The target is bile acid 7-alpha dehydratase from Sphingomonadales.

Target sequence: MTISLEDLAARLTALEDKEAIRALKARYLRACDLKQVEDVRDCFATGKIRIAYENFPEFDDRDAFVAIYQQMACNGGVYDIHHATNWQIDLESGTRATGKWSLNFRTILTGPRQVVRLAVEYDDVYEKRDGRWWIVETVSRVTSMLTEQVGEDGSVTVIALAEPPAA

Starting minibinder sequence: MRRRLRIRIVSEFPEDEALRNTVKFIEKLAEKGDEKSEDIAIKLAKFIARFFISRLVVFVRDDDDEVIIEFVFR

Predicted structure:
Amino acid sequence: MTISLEDLAARLTALEDKEAIRALKARYLRACDLKQVEDVRDCFATGKIRIAYENFPEFDDRDAFVAIYQQMACNGGVYDIHHATNWQIDLESGTRATGKWSLNFRTILTGPRQVVRLAVEYDDVYEKRDGRWWIVETVSRVTSMLTEQVGEDGSVTVIALAEPPAA
Amino acid sequence: MRRRLRIRIVSEFPEDEALRNTVKFIEKLAEKGDEKSEDIAIKLAKFIARFFISRLVVFVRDDDDEVIIEFVFR
């Protein structure tokens, strides 16, 4: 079976687009962990977007989101890791894609001596503009949560299991 | 008629930098008085209560003409 040069180029473009989207999500999560505020902002498109993370304020604008991110994460005593896996990326067109990701998140809060672990599922939408992919929608739900207390002697005790306490 | 959002600090303000800075930010949002800022303040207060459970309890009271967020620090 012979494929045309046009078919081969289209297959390569699709692979490049999926790789670029995977790299974009990884860049976003890494920037969040390293507290690189401008790199976090640069992962989202300008204009109207949708950020809808469960149990968190919603945003339709990247600058509003980044302002909250900066207040929450960019303090002493907060040490985050976002590891996303199990990705599924669907190219709906040459300029639009969706992605699903499973997140293993952990934060260390040294003030209260707590470790918080979240399991999260993402549903994202991406758009390609002038040869570059952007996050235009990211929606998450929390699937589990565990909180550990670290004693002065180094002991670790689970103080909340599976679901966060009601406020 | 617009509901007012009020912030009440029930105990000593925290020394933890992240918690202190976030609570002060929530207070500033409530002071703006617009509906969007007040909605963000309520959601963020509930959010941080989920993470700082050994140091913070948040109570949200919804009365006729106001919503009160109470921060109780341990």
């Amino acid at each position: 079976m012979t494929i045309s040069l046009e078919d081969l180029a289209a297959r390569l473009t699709a692979l490049e687009d999926k790789e670029a989207i995977r790299a974009l999500k990884a860049r976003y999560l890494r920037a969040c962990d390293l507290k690189q505020v401008e790199d976090v902002r640069d992962c989202f498109a300008t204009g109207k977007i949708r950020i809808a993370y469960e149990n968190f304020p919603e945003f339709d604008d990247r600058d509003a989101f980044v302002a909250i991110y900066q207040q929450m994460a960019c303090n002493g005593g907060v040490y985050d890791i976002h590891h996303a896996t199990n990705w599924q990326i669907d190219l709906e067109s040459g300029t639009r894609a969706t992605g699903k990701w499973s997140l293993n998140f952990r934060t260390i809060l040294t003030g209260p001596r707590q470790v918080v672990r979240l399991a999260v599922e993402y549903d994202d939408v991406y758009e390609k503009r002038d040869g570059r992919w952007w996050i235009v929608e990211t929606v998450s739900r929390v699937t589990s949560m565990l909180t550990e207390q670290v004693g002065e002697d180094g002991s670790v005790t689970v103080i909340a299991l599976a679901e966060p306490p009601a406020a | 008629m617009r509901r007012r959002l009020r912030i009440r600090i029930v105990s000593e303000f925290p020394e933890d930098e992240a918690l202190r800075n976030t609570v002060k930010f929530i207070e500033k949002l409530a002071e703006k008085g617009d509906e969007k800022s007040e909605d963000i303040a309520i959601k963020l207060a509930k959010f941080i209560a989920r993470f700082f459970i050994s140091r913070l309890v948040v109570f949200v009271r919804d009365d006729d003409d106001e919503v009160i967020i109470e921060f109780v620090f341990r």

Everything here is computed, not measured: the structures are models, and each verdict on binding is a prediction drawn from a model's own scoring of the interface.

The first step is a single swap in the binder's first helix, p.Glu17Ser. It is predicted to leave binding about the same, so the template does not change. Glu17 lies against the target's Asn75, and its side chain hydrogen-bonds to the backbone of Gly76. Ser17 only grazes both residues. The shorter side chain probably cannot keep that contact, yet little seems to depend on it here, while the binder's Leu44 gains contact with the target's Phe56.

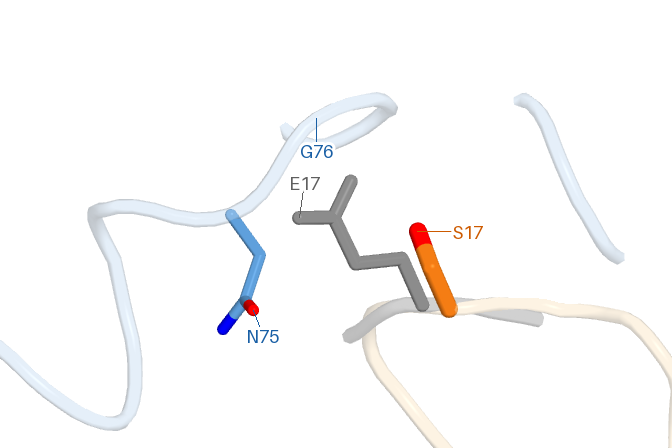
Close-up of p.Glu17Ser near the target's Asn75 and Gly76, with the old side chain in gray, the new one in orange and the target's residues in blue. Here and below, any dashes link polar atoms that lie close in one sampled model; the text goes by what most predictions agree on, which may be fewer bonds.

The next step moves to the loop after the second helix, with p.Ile53Pro. This swap is predicted to diminish binding severely, and the template stays as it was. Ile53 sits against the target's Thr147, Ile159 and Pro165, and its backbone hydrogen-bonds to Gln114. Pro53 has only light contact with the target, and the backbone hydrogen bonds from the neighboring Phe51 and Ser54 to Gln114 vanish too. A likely reason is that proline stiffens the chain and limits its backbone hydrogen bonding.

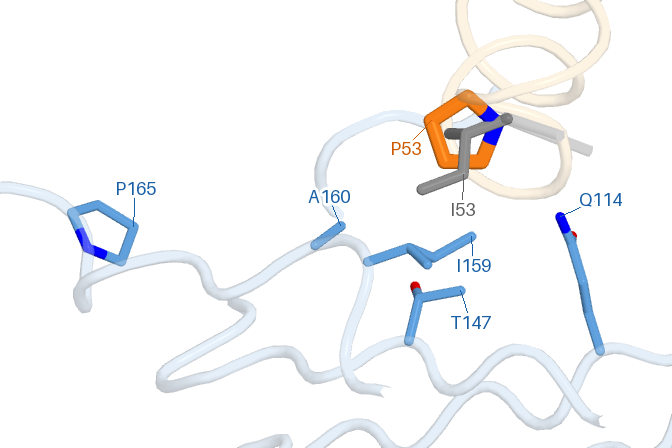
Close-up of p.Ile53Pro beside the target's Gln114, Thr147, Ile159, Ala160 and Pro165.

Two swaps in the first helix come together next: p.Ala18Ser + p.Phe25Trp. The pair ranks much lower than the template and is dropped. Ser18 still meets the target's Asn75, as Ala18 does, and Trp25 still covers Ile68 and Gln71, as Phe25 does. The losses are elsewhere: Asn21 gives up its hydrogen bond to Asn75, and Phe51 its contact with Met145. The larger tryptophan may push the helix out of place, but the two swaps are not separated.

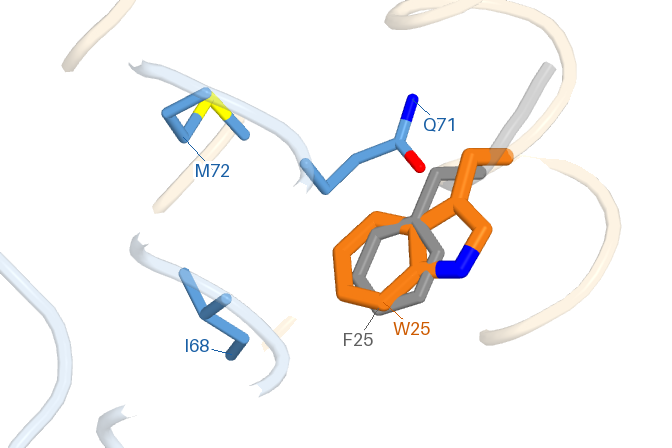
Close-up of p.Phe25Trp near the target's Ile68, Gln71 and Met72.

The same helix position changes again, now with a partner in the loop: p.Phe25Leu + p.Phe52Tyr. Together they are predicted to boost binding, and both are carried into the template. Leu25 keeps the contacts with the target's Ile68 and Gln71, and Tyr52 keeps those with Leu109 and Pro112. Leu44 also gains Phe56, although Ile48 loses Met72. Perhaps the smaller leucine fits more easily between the chains, though the gain belongs to the pair.

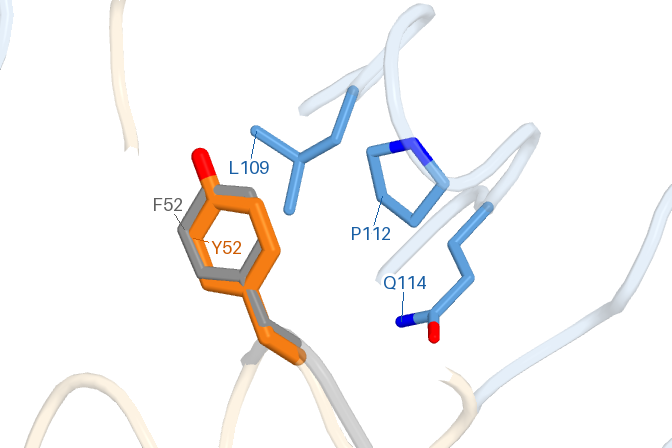
Close-up of p.Phe52Tyr with the target's Leu109, Pro112 and Gln114.

A step of four swaps follows: p.Ala18Leu + p.Lys36Arg + p.Leu44His + p.Arg50Lys. It is expected to hurt binding badly, and the template is kept. In that template, Ala18 touches the target's Asn75, Lys36 forms a salt bridge with Asp60, Leu44 nestles among Phe56, Pro57, Ile68 and Met72, and Arg50 meets Asn55 and Met145. With the swaps, the model no longer places the binder reliably, so there are no new contacts to compare. Putting a polar histidine in Leu44's greasy site is a plausible cause, but nothing isolates it.

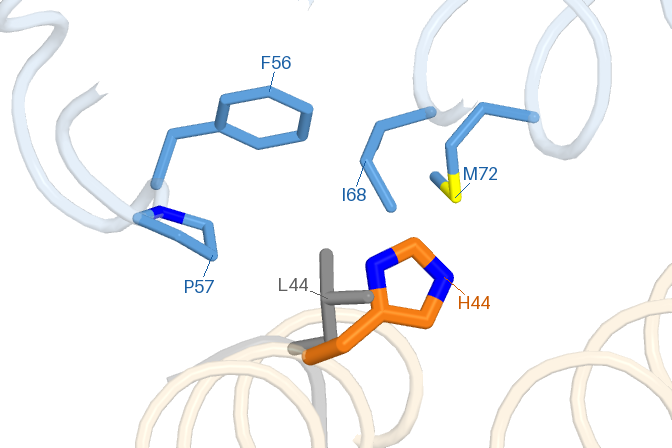
Close-up of p.Leu44His among the target's Phe56, Pro57, Ile68 and Met72.

Near the end of the second helix, p.Arg50Leu is tried alone. The predicted binding is essentially unchanged, and Arg50 stays. Leu50 still rests against the target's Asn55 but loses Met145, as does the binder's Phe51, while Phe47 picks up Asn55. These small exchanges may simply offset one another, which would mean that the positive charge at this position matters little.

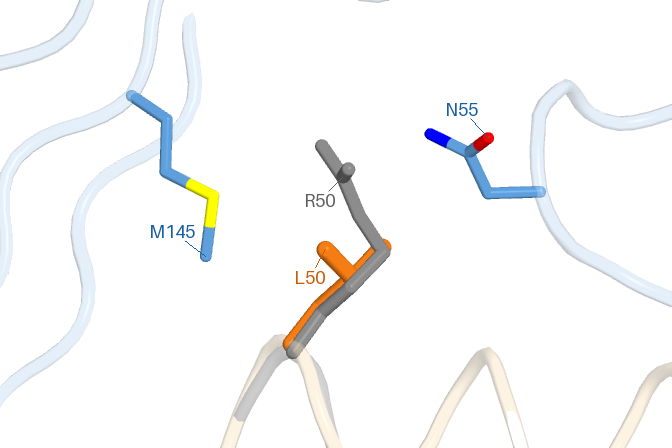
Close-up of p.Arg50Leu near the target's Asn55 and Met145.

The following step joins a loop swap to one in the second helix: p.Asp16His + p.Lys43Glu. The pair ranks lower than the template, which is retained. His16 settles more firmly on the target's Gly111 and Pro112 than Asp16 does, and Glu43 still lies on Pro57, as Lys43 does. Arg55, however, loses its hydrogen bond to the backbone of Gly111. One possible reason is the reversed charge at position 43, on a side of the target that also carries the acidic Asp60.

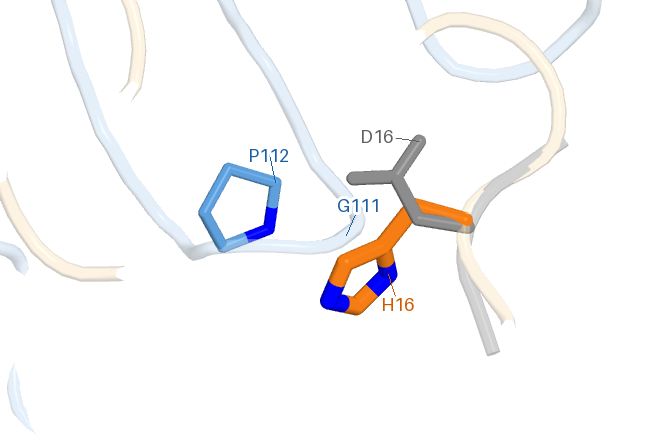
Close-up of p.Asp16His near the target's Gly111 and Pro112.

Back in the first helix, p.Thr22Gln is made by itself. This swap is predicted to boost binding, and Gln22 joins the template. Thr22 merely rests on the target's Met72. Gln22 keeps that contact and adds a side-chain hydrogen bond to Met72's backbone, while the nearby Leu25 now reaches Met72 as well. The longer, polar side chain probably accounts for the new bond.

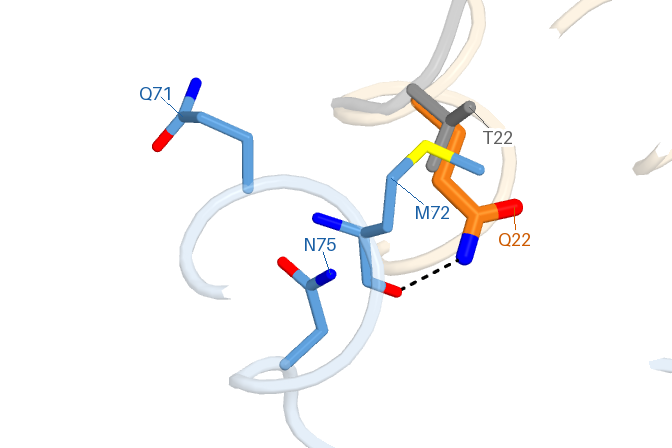
Close-up of p.Thr22Gln near the target's Gln71, Met72 and Asn75.

Two lightly engaged positions change next, in p.Asp16Val + p.Ile48Ser. The result is predicted to be much weaker binding, so neither swap is kept. Beforehand, Asp16 only brushes the target's Gly111 and Pro112, and Ile48 only brushes Met72. Afterwards the model has no dependable placement for the binder. Contacts this slight do not explain so large a fall, and the step cannot say which swap is responsible.

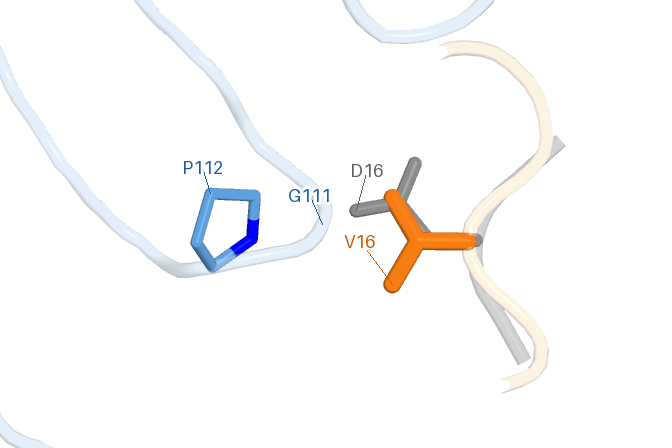
Close-up of p.Asp16Val near the target's Gly111 and Pro112.

The step p.Phe47Tyr + p.Tyr52Asn pairs a helix position with the loop. It ranks level with the template, which remains in place. Tyr47 holds the target's Phe56 and Met72 just as Phe47 does, perhaps because it keeps the aromatic ring. Asn52 loses Leu109 and only skims Pro112 and Gln114. Other contacts are traded as well: Phe51 gains Leu109 but gives up Met145, and Arg55 loses its hydrogen bond to Gly111.

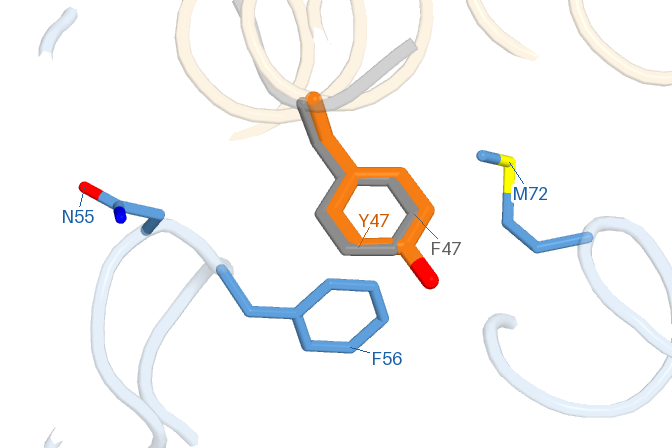
Close-up of p.Phe47Tyr near the target's Asn55, Phe56 and Met72.

Four swaps across both helices make up the next step: p.Leu25Arg + p.Lys36Phe + p.Leu44Glu + p.Phe47Tyr. Binding is predicted to suffer heavily, and the template stands. There, Leu25 covers the target's Ile68, Gln71 and Met72, Lys36 pairs with Asp60, and Leu44 and Phe47 share Phe56 and Met72. None of this can be traced afterwards, because the binder's position is no longer modelled with confidence. Charged side chains in two greasy sites, and the loss of a charge facing Asp60, are likely contributors that cannot be ranked.

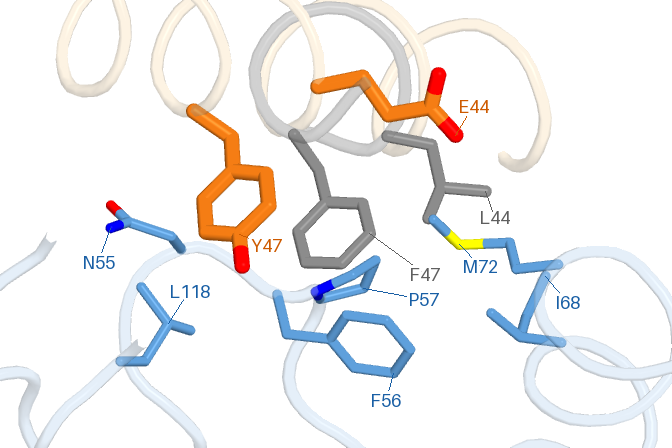
Close-up of p.Leu44Glu and p.Phe47Tyr among the target's Asn55, Phe56, Pro57, Ile68, Met72 and Leu118.

Another set of four centers on the end of the second helix: p.Ser11Asn + p.Arg50Met + p.Phe51Met + p.Tyr52Arg. It is predicted to improve binding, and all four enter the template. Position 11 has no steady contact with the target before or after. Met50 keeps Asn55 and adds Met145 and Pro165, where a greasy side chain plausibly suits the surroundings. Met51 retains only Val116 from Phe51's wider set of contacts, and Arg52 still covers Leu109 and Pro112, as Tyr52 does. The gain belongs to the group.

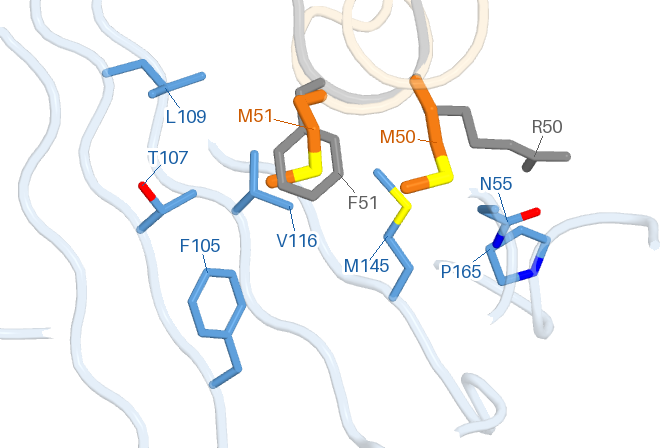
Close-up of p.Phe51Met and p.Arg50Met near the target's Asn55, Phe105, Thr107, Leu109, Val116, Met145 and Pro165.

The next step is p.Asn21Gly + p.Arg52Asn. It ranks lower, and the template is unchanged. Asn21 both touches and hydrogen-bonds to the target's Asn75, whereas Gly21 has no steady contact, as expected of a residue without a side chain. Asn52 also loses Leu109 and only skims Pro112 and Gln114. Either loss could matter, and the step does not divide them.

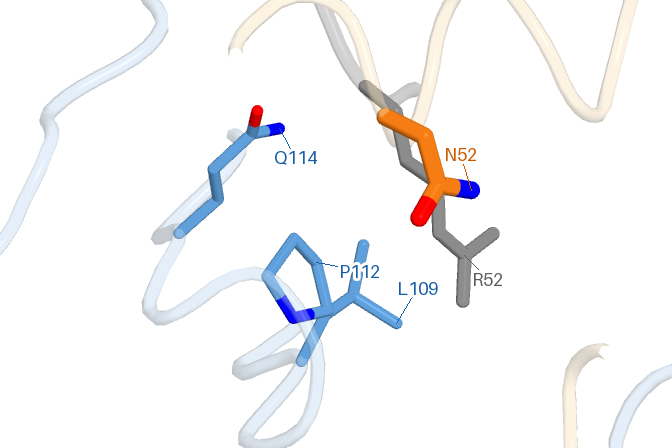
Close-up of p.Arg52Asn near the target's Leu109, Pro112 and Gln114.

Position 17 returns with p.Glu17Asp on its own. This swap is predicted to hurt binding greatly, and Glu17 is kept. The local change is small: Glu17 grazes the target's Gly76, and Asp17 grazes Asn75. Farther away, Ile48 loses Met72, Met50 loses Met145 and Arg52 loses Leu109. The charge is the same and the contacts do not explain the size of the drop.

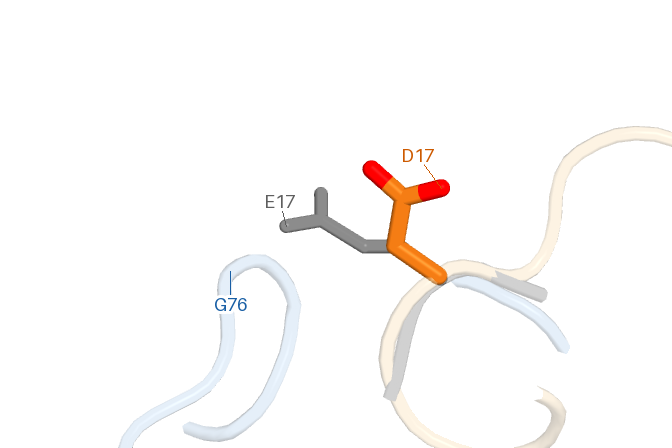
Close-up of p.Glu17Asp near the target's Gly76.

A single loop swap, p.Arg52Lys, comes next. It is expected to diminish binding, so Arg52 remains. Arg52 lies across the target's Leu109 and Pro112. Lys52 loses both and instead hydrogen-bonds to Gln114 through its backbone, while Ile53 gives up its own backbone bond to Gln114. Since lysine is also positively charged, charge alone is probably not what makes arginine useful here.

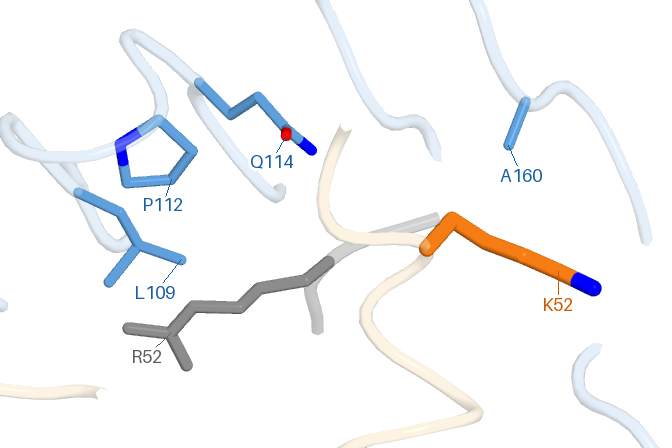
Close-up of p.Arg52Lys near the target's Leu109, Pro112, Gln114 and Ala160.

Four swaps then arrive together: p.Leu25Phe + p.Phe47Tyr + p.Arg52Asn + p.Ser54Leu. The set ranks far lower, and none is kept. Phe25 holds the target's Ile68 and Gln71 but loses Met72, and Tyr47 keeps Phe56 and Met72. Asn52 again gives up Leu109, while Leu54 gains Ile159. The loss of contact at positions 25 and 52 may contribute, but the shares are unknown.

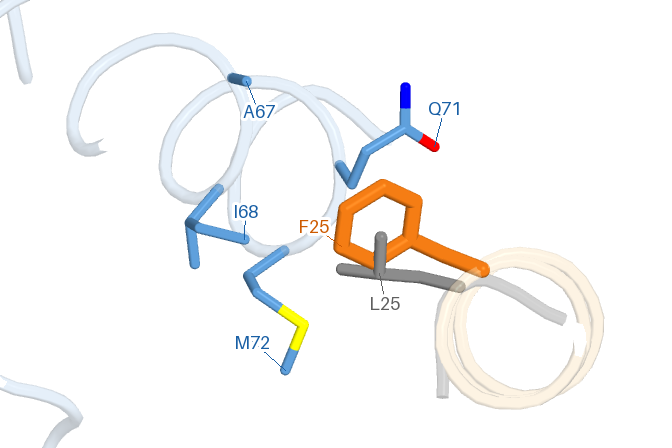
Close-up of p.Leu25Phe near the target's Ala67, Ile68, Gln71 and Met72.

The step p.Ala18Thr + p.Arg55Tyr touches the first helix and the final loop. It is predicted to weaken binding, and the template holds. Thr18 actually gains contact, reaching the target's Val78 and hydrogen-bonding to the backbone of Gly76. Tyr55 stays on Pro112 but loses Arg55's hydrogen bond to Gln149. Arg52 also loses Leu109, and Ile53 loses Met145 and its backbone bond to Gln114. Those losses may outweigh the gains, whichever swap causes them.

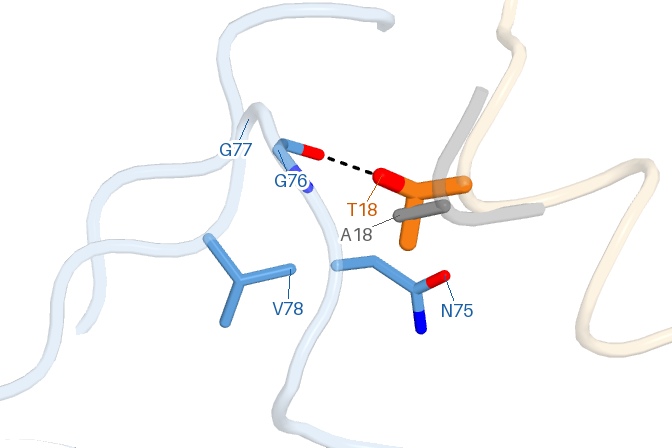
Close-up of p.Ala18Thr near the target's Asn75, Gly76, Gly77 and Val78.

Next, p.Met51Phe puts the original aromatic residue back into the second helix. Alone, it ranks lower than the template, so Met51 stays. Phe51 still meets the target's Val116 and adds a backbone hydrogen bond to Thr147. Around it, though, Met50 loses Met145 and Arg52 loses both Leu109 and Pro112. The bulkier ring may disturb its neighbors.

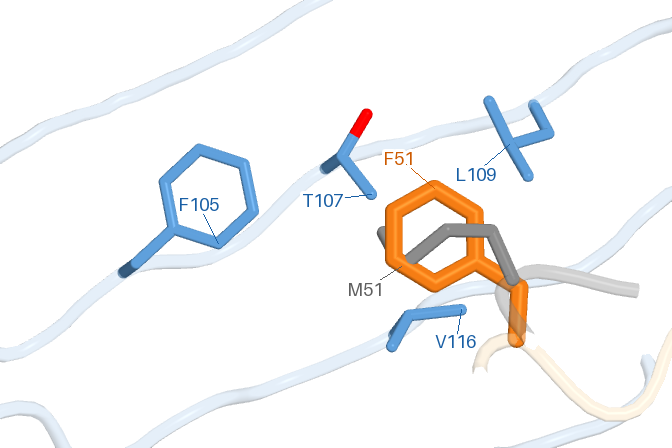
Close-up of p.Met51Phe near the target's Phe105, Thr107, Leu109 and Val116.

The best design overall is therefore the template set by the step that brought in Asn11, Met50, Met51 and Arg52, which also carries Gln22 and Leu25. It is predicted to bind far better than the starting design.

Final design sequence: MRRRLRIRIVNEFPEDEALRNQVKLIEKLAEKGDEKSEDIAIKLAKFIAMMRISRLVVFVRDDDDEVIIEFVFR

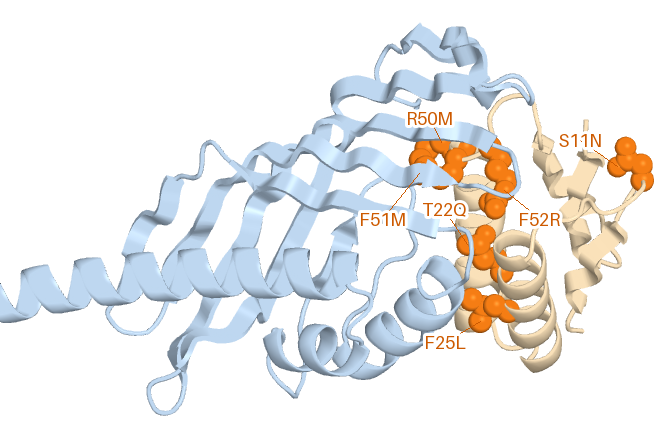
The whole final complex, with the target in pale blue, the binder in pale orange and the side chains that differ from the start shown as orange spheres.

For this target, the predictions favor a binder that lays two helices and the loop after them across a largely greasy surface. Leu25, Leu44 and Phe47 cover the target's Phe56, Pro57, Ile68 and Met72. These positions appear to want hydrophobic side chains: leucine is favored over larger rings at 25, and tyrosine seems tolerable at 47, though neither point was tested alone. Charged or polar replacements at 25 and 44 appear only in combinations that fare badly.

Polar groups help at particular points. Gln22, tested alone, is favored for its reach to Met72's backbone. Asn21 bonds to Asn75 and Lys36 pairs with Asp60, and both seem worth keeping, although their replacements were always accompanied by others.

Toward the loop, methionine is favored over phenylalanine at 51 in the final setting, and arginine over lysine at 52, where it covers Leu109 and Pro112. Met50 came in with a group, so its own value is unproven. At 53, isoleucine is strongly preferred to proline, which is best avoided where the backbone bonds to Gln114. Position 17 calls for caution: serine was neutral in the starting design, yet aspartate was very costly later, and the contacts do not say why.